Variants of a minibinder against an Asp23/Gls24 family protein

The starting design is a 65-residue minibinder that lies along an exposed strand of its target, an Asp23/Gls24 family envelope stress response protein from Streptosporangiales.

Target sequence: MIADRALACRGVARLSGGPFGTVATYLPGQRLTGVSADERDVEIAIVATLDRPLPQTADEVRSAVADLAGDRPVHVRVDDIIVEGT

Starting binder sequence: SYRFRANLIYRGGKVDIRDIKRFRRRLKRFYERKKRRGELSESLIKIFEKALRYLQDWIDSLEAQ

All structures and outcomes here are computed, and none has been tested in the laboratory.

Two short binder strands, spanning Y2 to Y10, form backbone hydrogen bonds with the target between V76 and V83. The binder's R3 and R5 form salt bridges with target D80. From the binder's first helix, F23 touches target I81, while its second helix covers target L50, R52 to P55 and V83 to G85. Each trial alters the incumbent, the best design so far. Below, residues belong to the binder unless identified as the target's.

Trial 1. In the first strand, R3 touches target D80 and I82, pairing with the acid but lying near the like charge of target R14. What does R3I do?

Result: The swap is predicted to be neutral, and the starting design stays. Isoleucine still touches target D80 and I82. Losing the salt bridge may be offset by losing the repulsion.

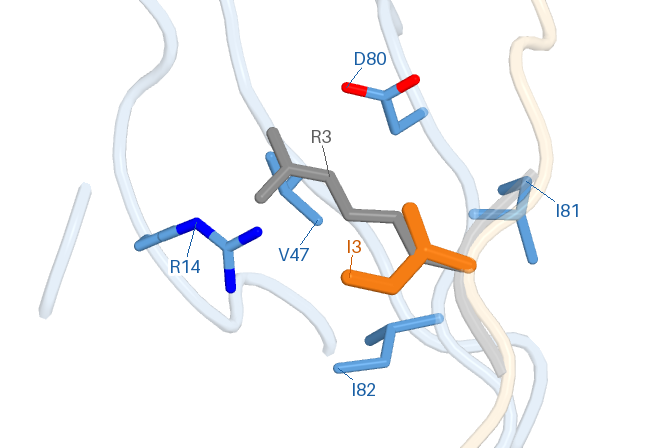
R3I beside target R14, V47, D80, I81 and I82, with the old side chain gray, the new one orange and target residues blue. These views use one predicted model apiece and draw its polar contacts as dashes; only those that persist from model to model count as bonds in the text.

Trial 2. In the strands, R5 pairs with target D80 and L8 bonds to the backbone of target V78. In the second helix, L44 rests against target E84 and G85. How does R5M+L8M+L44E fare?

Result: It ranks lower. M8 keeps the backbone bond and reaches target L54, but M5 loses the salt bridge and E44 has no lasting contact. Either loss could matter, though no single swap can be blamed.

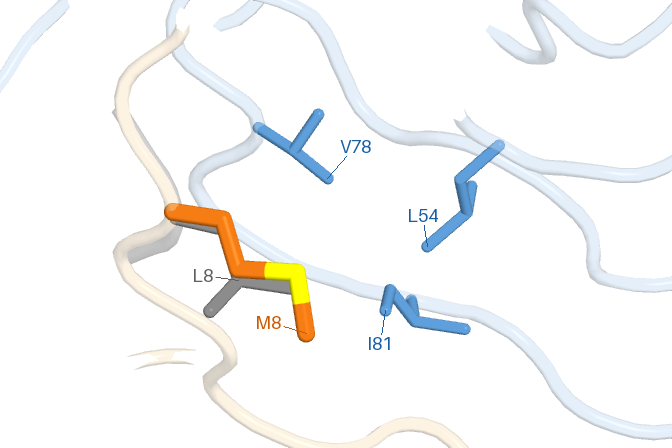
L8M with target L54, V78 and I81.

Trial 3. L8, in the second strand, meets target V78 through its backbone. What follows from placing an acid there with L8D?

Result: The ranking hardly moves, and leucine is retained. D8 makes no stable contact, and N7 and Y10 lose backbone bonds to target V78 and V76. New contacts, including I9 with target L54 and Y10 with target R62, may compensate.

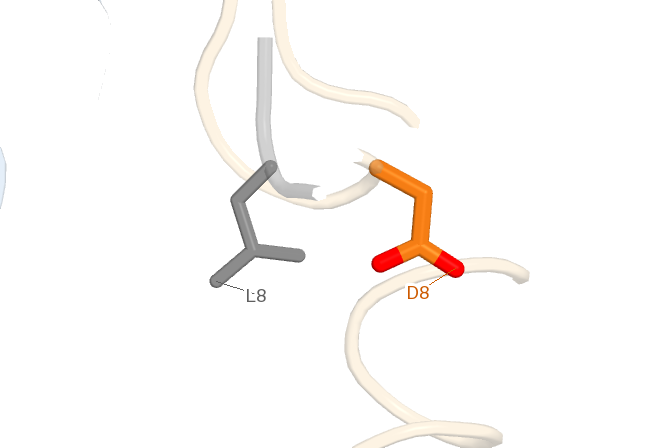
L8D, with the old binder superimposed on the new pose and no target residue near enough to draw.

Trial 4. G13, in the loop after the second strand, only grazes target R62. How does G13Q compare?

Result: It is disfavored by the calculation. Glutamine gets no more hold on target R62, while L44 and I47 lose contact with target E84 and V83, respectively. The loop may need the backbone freedom of glycine.

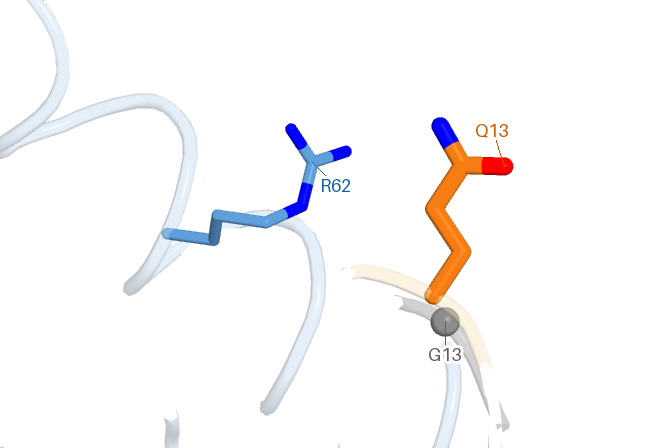
G13Q next to target R62.

Trial 5. F4, in the first strand, bonds to the backbone of target I81 and lays its ring on target V83. What is the effect of F4V?

Result: The modelled interface improves, and this variant becomes the incumbent. Valine keeps the backbone bond and packs against target I81 instead. A6, F23 and L27 gain contacts with target V78, L54 and L50, respectively, although some second-helix contacts lapse. A small, branched side chain suits a strand and may let its neighbors settle closer.

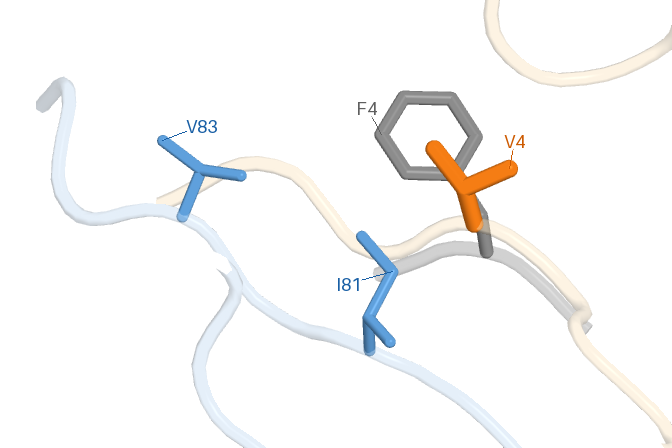
F4V with target I81 and V83.

Trial 6. Between the strands, A6 touches target V78 and D80 and bonds to target D79. In the helices, F23 meets target L54 and I81, and A51 meets target L50. Where does A6L+F23Y+A51V rank?

Result: It comes out about level and is not kept. The pose shifts: L6 still holds target V78 and D79, Y23 loses steady contact, and V51 moves onto target I81 and V83. The added bulk seems to exchange one packing arrangement for a comparable one.

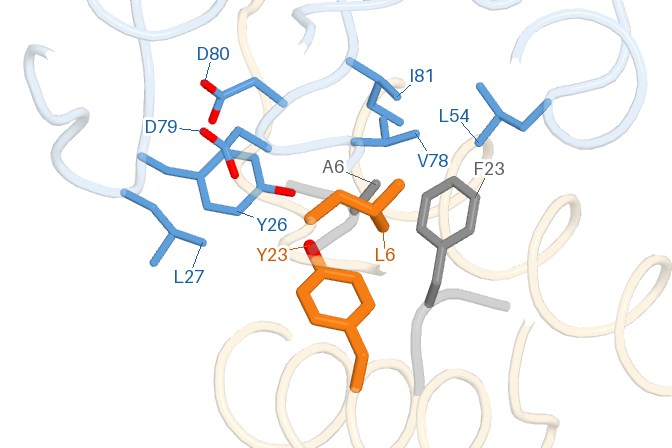
A6L+F23Y among target Y26, L27, L54, V78, D79, D80 and I81.

Trial 7. Along the second strand, N7 bonds to the backbone of target V78 and D79, I9 lies against target R77, and Y10 touches target A58 and V76, also bonding to the latter. What happens with N7T+I9M+Y10R?

Result: The variant falls far behind in the prediction. It cannot be placed reliably, so its contacts offer no explanation. Arginine may be ill suited to the largely nonpolar site of Y10, but the swaps are not separated.

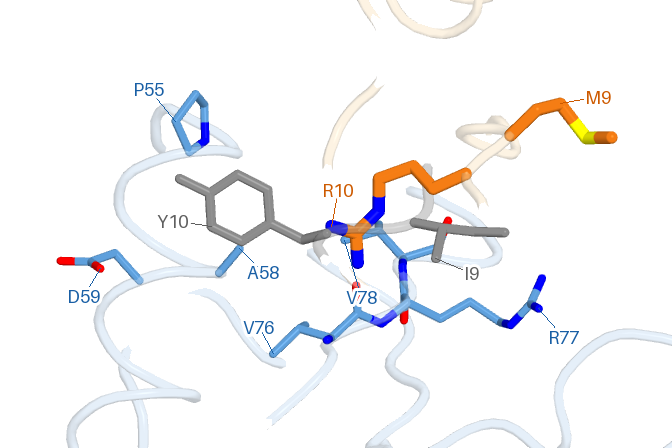
Y10R+I9M superimposed on the earlier pose, with target P55, A58, D59, V76, R77 and V78.

Trial 8. S1, at the binder's amino terminus, touches target E84. How does the design respond to S1D?

Result: The swap is predicted to be deleterious. The contacts stay the same, but two acidic side chains are now neighbors, so repulsion is a plausible cause.

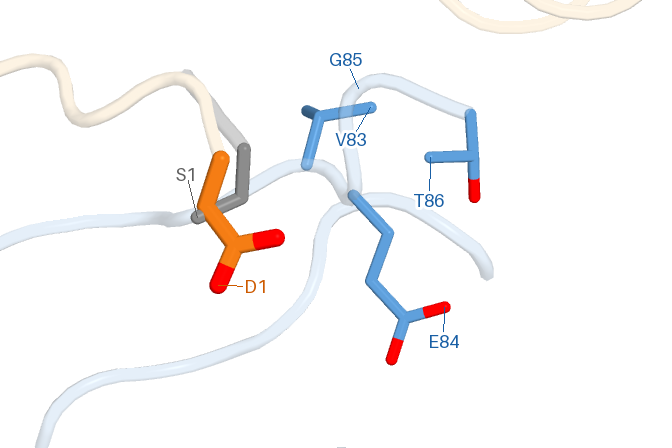
S1D near target V83, E84, G85 and T86.

Trial 9. L8 still shares a backbone bond with target V78. What does a positive charge, L8K, do there?

Result: This variant ranks far lower, and no dependable pose emerges. Lysine may be costly to bury near target L54 and V78. Charge alone is an incomplete explanation, since aspartate is tolerated in the starting design, albeit with rearranged contacts.

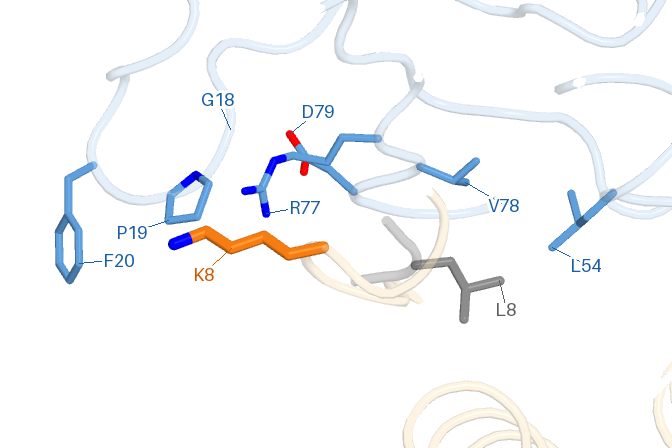
L8K superimposed on the earlier pose, with target G18, P19, F20, L54, R77, V78 and D79.

Trial 10. From the second helix, F48 presses against target L50 and V83. What comes of F48K?

Result: The modelled interface deteriorates. Lysine finds no steady partner, and A51 also loses target L50, although Y2 and F30 gain contacts with target G85 and V83. The nonpolar patch probably suits an aromatic ring better than a charged chain.

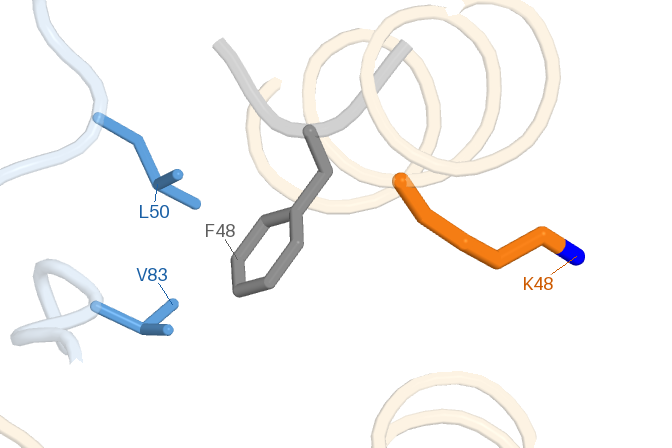
F48K with target L50 and V83.

Trial 11. L8 bonds to target V78, I9 rests on target R77, and G13 lies at the fringe of target R62. How do the aromatic swaps L8W+I9Y+G13W fare?

Result: They are strongly disfavored by the calculation, which leaves the binder's placement uncertain. Crowding along the paired strand or a strained loop could be responsible, but there are no trustworthy contacts to check.

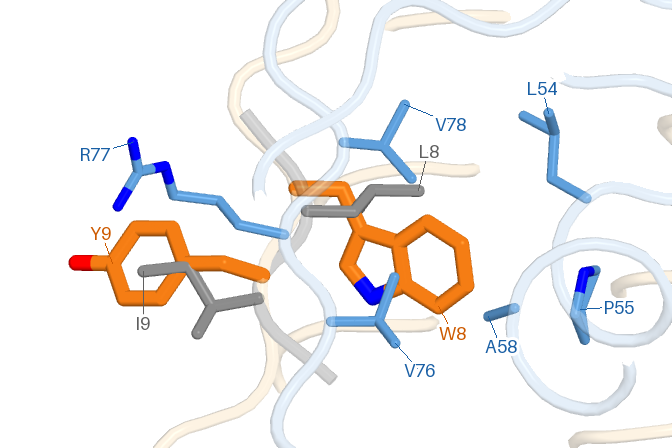
L8W+I9Y with target L54, P55, A58, V76, R77 and V78.

Trial 12. What does L8W do alone, at the position whose backbone pairs with target V78?

Result: It too ranks far lower, so this swap could by itself account for the previous outcome. Tryptophan keeps the backbone bond and reaches target L54, but V4, F23 and F48 lose contact with target I81, L54 and L50, respectively. Its large ring appears to wedge the surrounding packing apart.

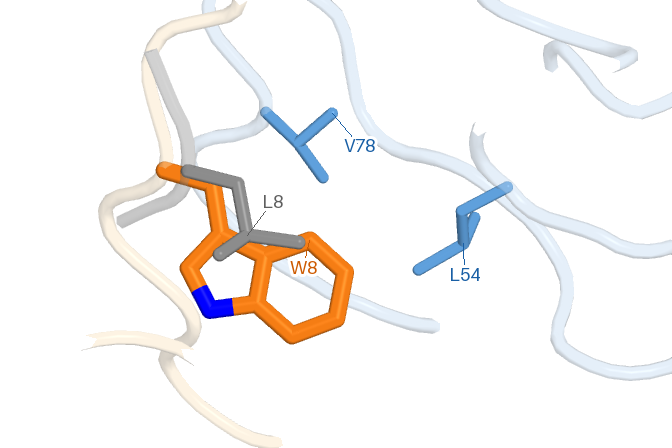
L8W beside target L54 and V78.

Trial 13. W58, late in the second helix, sits against target P55. How does W58H compare?

Result: It comes out ahead in the prediction and joins F4V in the incumbent. Histidine keeps the contact with target P55, while the side chain of Y10 trades target V76 for target L54. A smaller ring may cover the proline adequately while leaving Y10 more room.

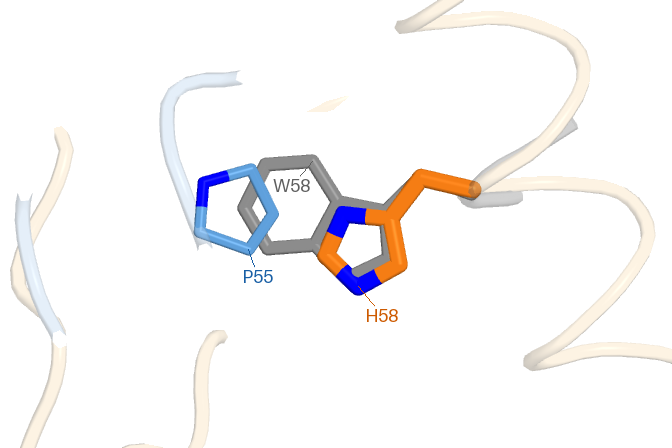
W58H against target P55.

Trial 14. R3 still forms its salt bridge with target D80, close to target R14. What changes with R3K?

Result: The calculation shows no clear preference, so arginine stays. Lysine touches target D80 without the salt bridge and remains near target R14. Together with R3I, this suggests that the bridge at this position contributes little overall.

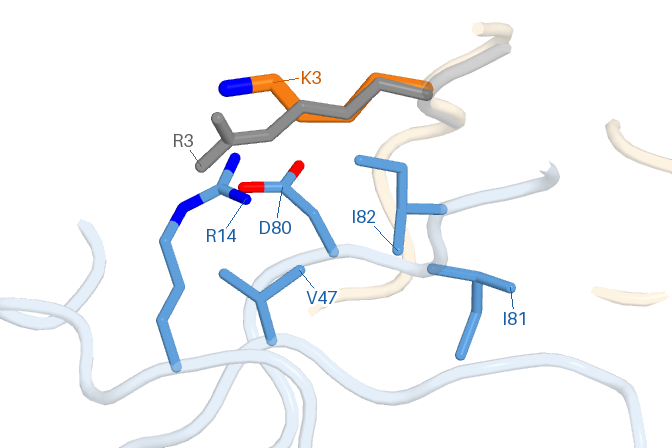
R3K with target R14, V47, D80, I81 and I82.

Trial 15. In the strands, V4 packs against target I81, I9 against target R77, and R11 against target H75, near the like charge of target R77. What is the outcome of V4F+I9F+R11D?

Result: The combination comes out behind. F9 spreads over target E43, H75 and R77, and D11 hydrogen bonds to target H75. However, F4 returns to target V83, the contacts that A6 and F23 gain with F4V disappear, and G12 loses a backbone bond to target V74. Undoing F4V may outweigh the gains, though it is not isolated here.

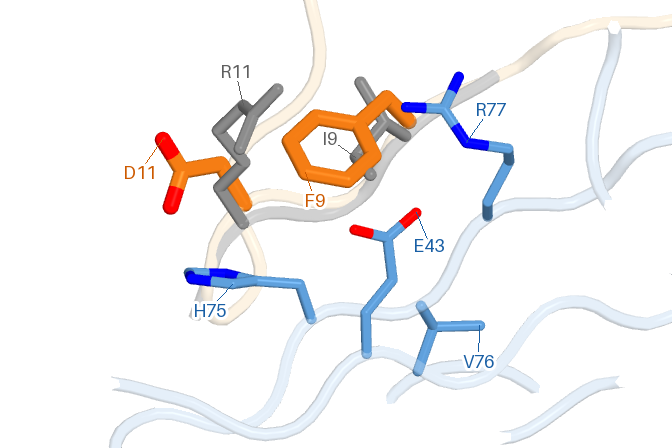
I9F+R11D with target E43, H75, V76 and R77.

Trial 16. R24, in the first helix, has no regular target contact, while I47 and A51, in the second, both touch target L50. Where does R24Y+I47A+A51G rank?

Result: It ranks higher, and all three swaps pass into the incumbent. Y24 has no steady partner on the target, A47 only brushes target V83 and E84, and G51 scarcely reaches target L50. Meanwhile, S43 gains target G85 and T86, and L44 gains target V83. Smaller side chains may let the helix approach the target's tail, but their share cannot be separated from that of R24Y.

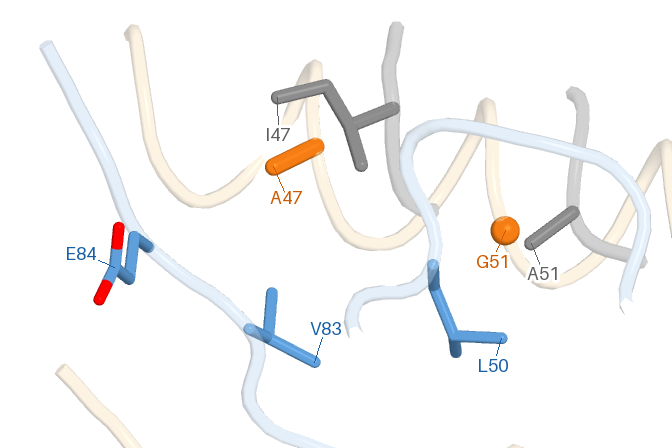
I47A+A51G near target L50, V83 and E84.

Trial 17. L8 bonds to target V78, A47 skims target V83 and E84, and H58 rests on target P55. What does L8F+A47I+H58N do?

Result: The set is predicted to be neutral and is not carried forward. F8 keeps the backbone bond and packs against target L54 and V78, I47 reaches target V83, and N58 stays on target P55. These gains may be cancelled by S43 losing its contact with target G85 and its hydrogen bond to target T86.

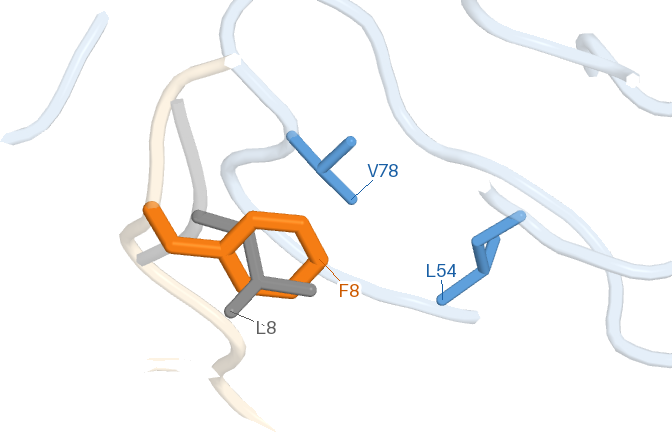
L8F with target L54 and V78.

Trial 18. Y10 now nestles among target L54, P55, A58 and V78 and bonds to the backbone of target V76. What happens when Y10F removes its hydroxyl?

Result: The modelled interface is essentially unchanged, and tyrosine remains. Phenylalanine makes the same contacts, which suggests that the ring and backbone do the work.

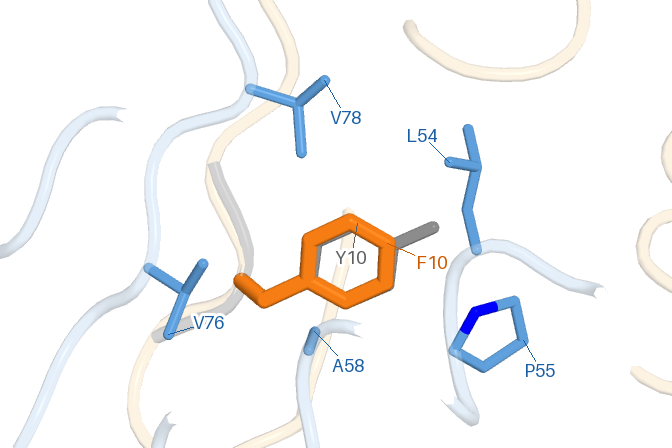
Y10F among target L54, P55, A58, V76 and V78.

Trial 19. Y2, in the first strand, shares a backbone hydrogen bond with target V83. How does Y2F fare?

Result: It ranks alongside the incumbent, which stays. The backbone bond persists, as expected for an interaction that does not involve the hydroxyl.

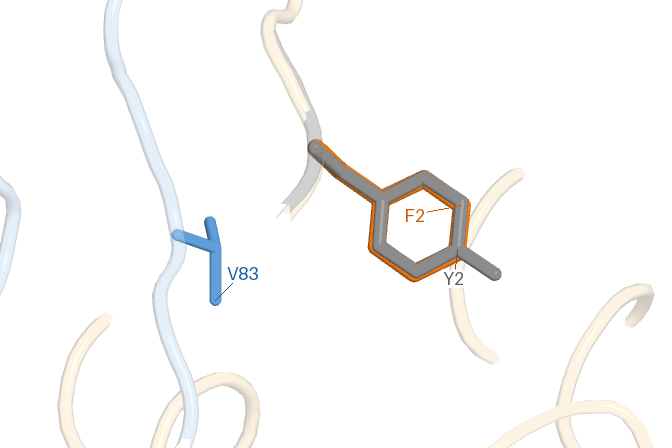
Y2F beside target V83.

The best design overall comes from trial 16 and carries F4V+R24Y+I47A+A51G+W58H. It ranks far higher than the start, and its interface is predicted with confidence.

Final binder sequence: SYRVRANLIYRGGKVDIRDIKRFYRRLKRFYERKKRRGELSESLIKAFEKGLRYLQDHIDSLEAQ

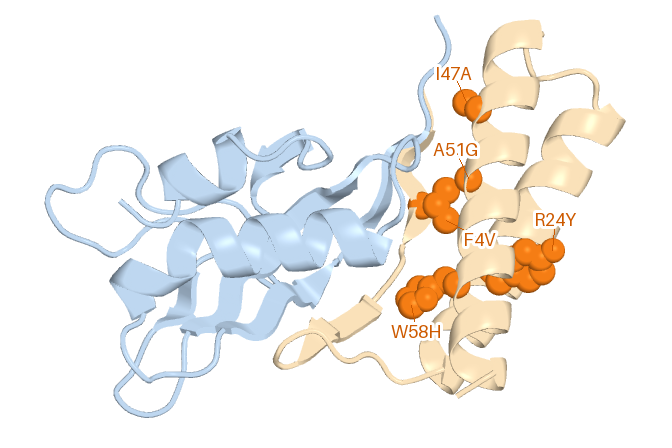
The final complex, with the target pale blue, the binder pale orange and side chains that differ from the start as orange spheres.

Against this target, the predictions favor a binder whose backbone, from positions 2 to 12, pairs with the target between V74 and V83. They prefer compact valine to phenylalanine at position 4, against target I81, and accept either tyrosine or phenylalanine at 10, against target L54, P55 and A58. Leucine is a dependable choice at 8. Position 3 tolerates losing its salt bridge, while the bridge from R5 to target D80 persists in the best design but is never tested alone.

On the second helix, the favored pattern is a nonpolar side chain at 48 over target V83 and a modest one, such as histidine, at 58 over target P55. Small residues at 47 and 51 are favored as a set with Y24, with S43 and L44 lying against the target's tail. The predictions argue against lysine or tryptophan at 8, lysine at 48, an acid at 1 beside target E84, glutamine in place of G13, and the combined strand swaps N7T+I9M+Y10R. An added contact seems to offer little when it displaces the packing around it.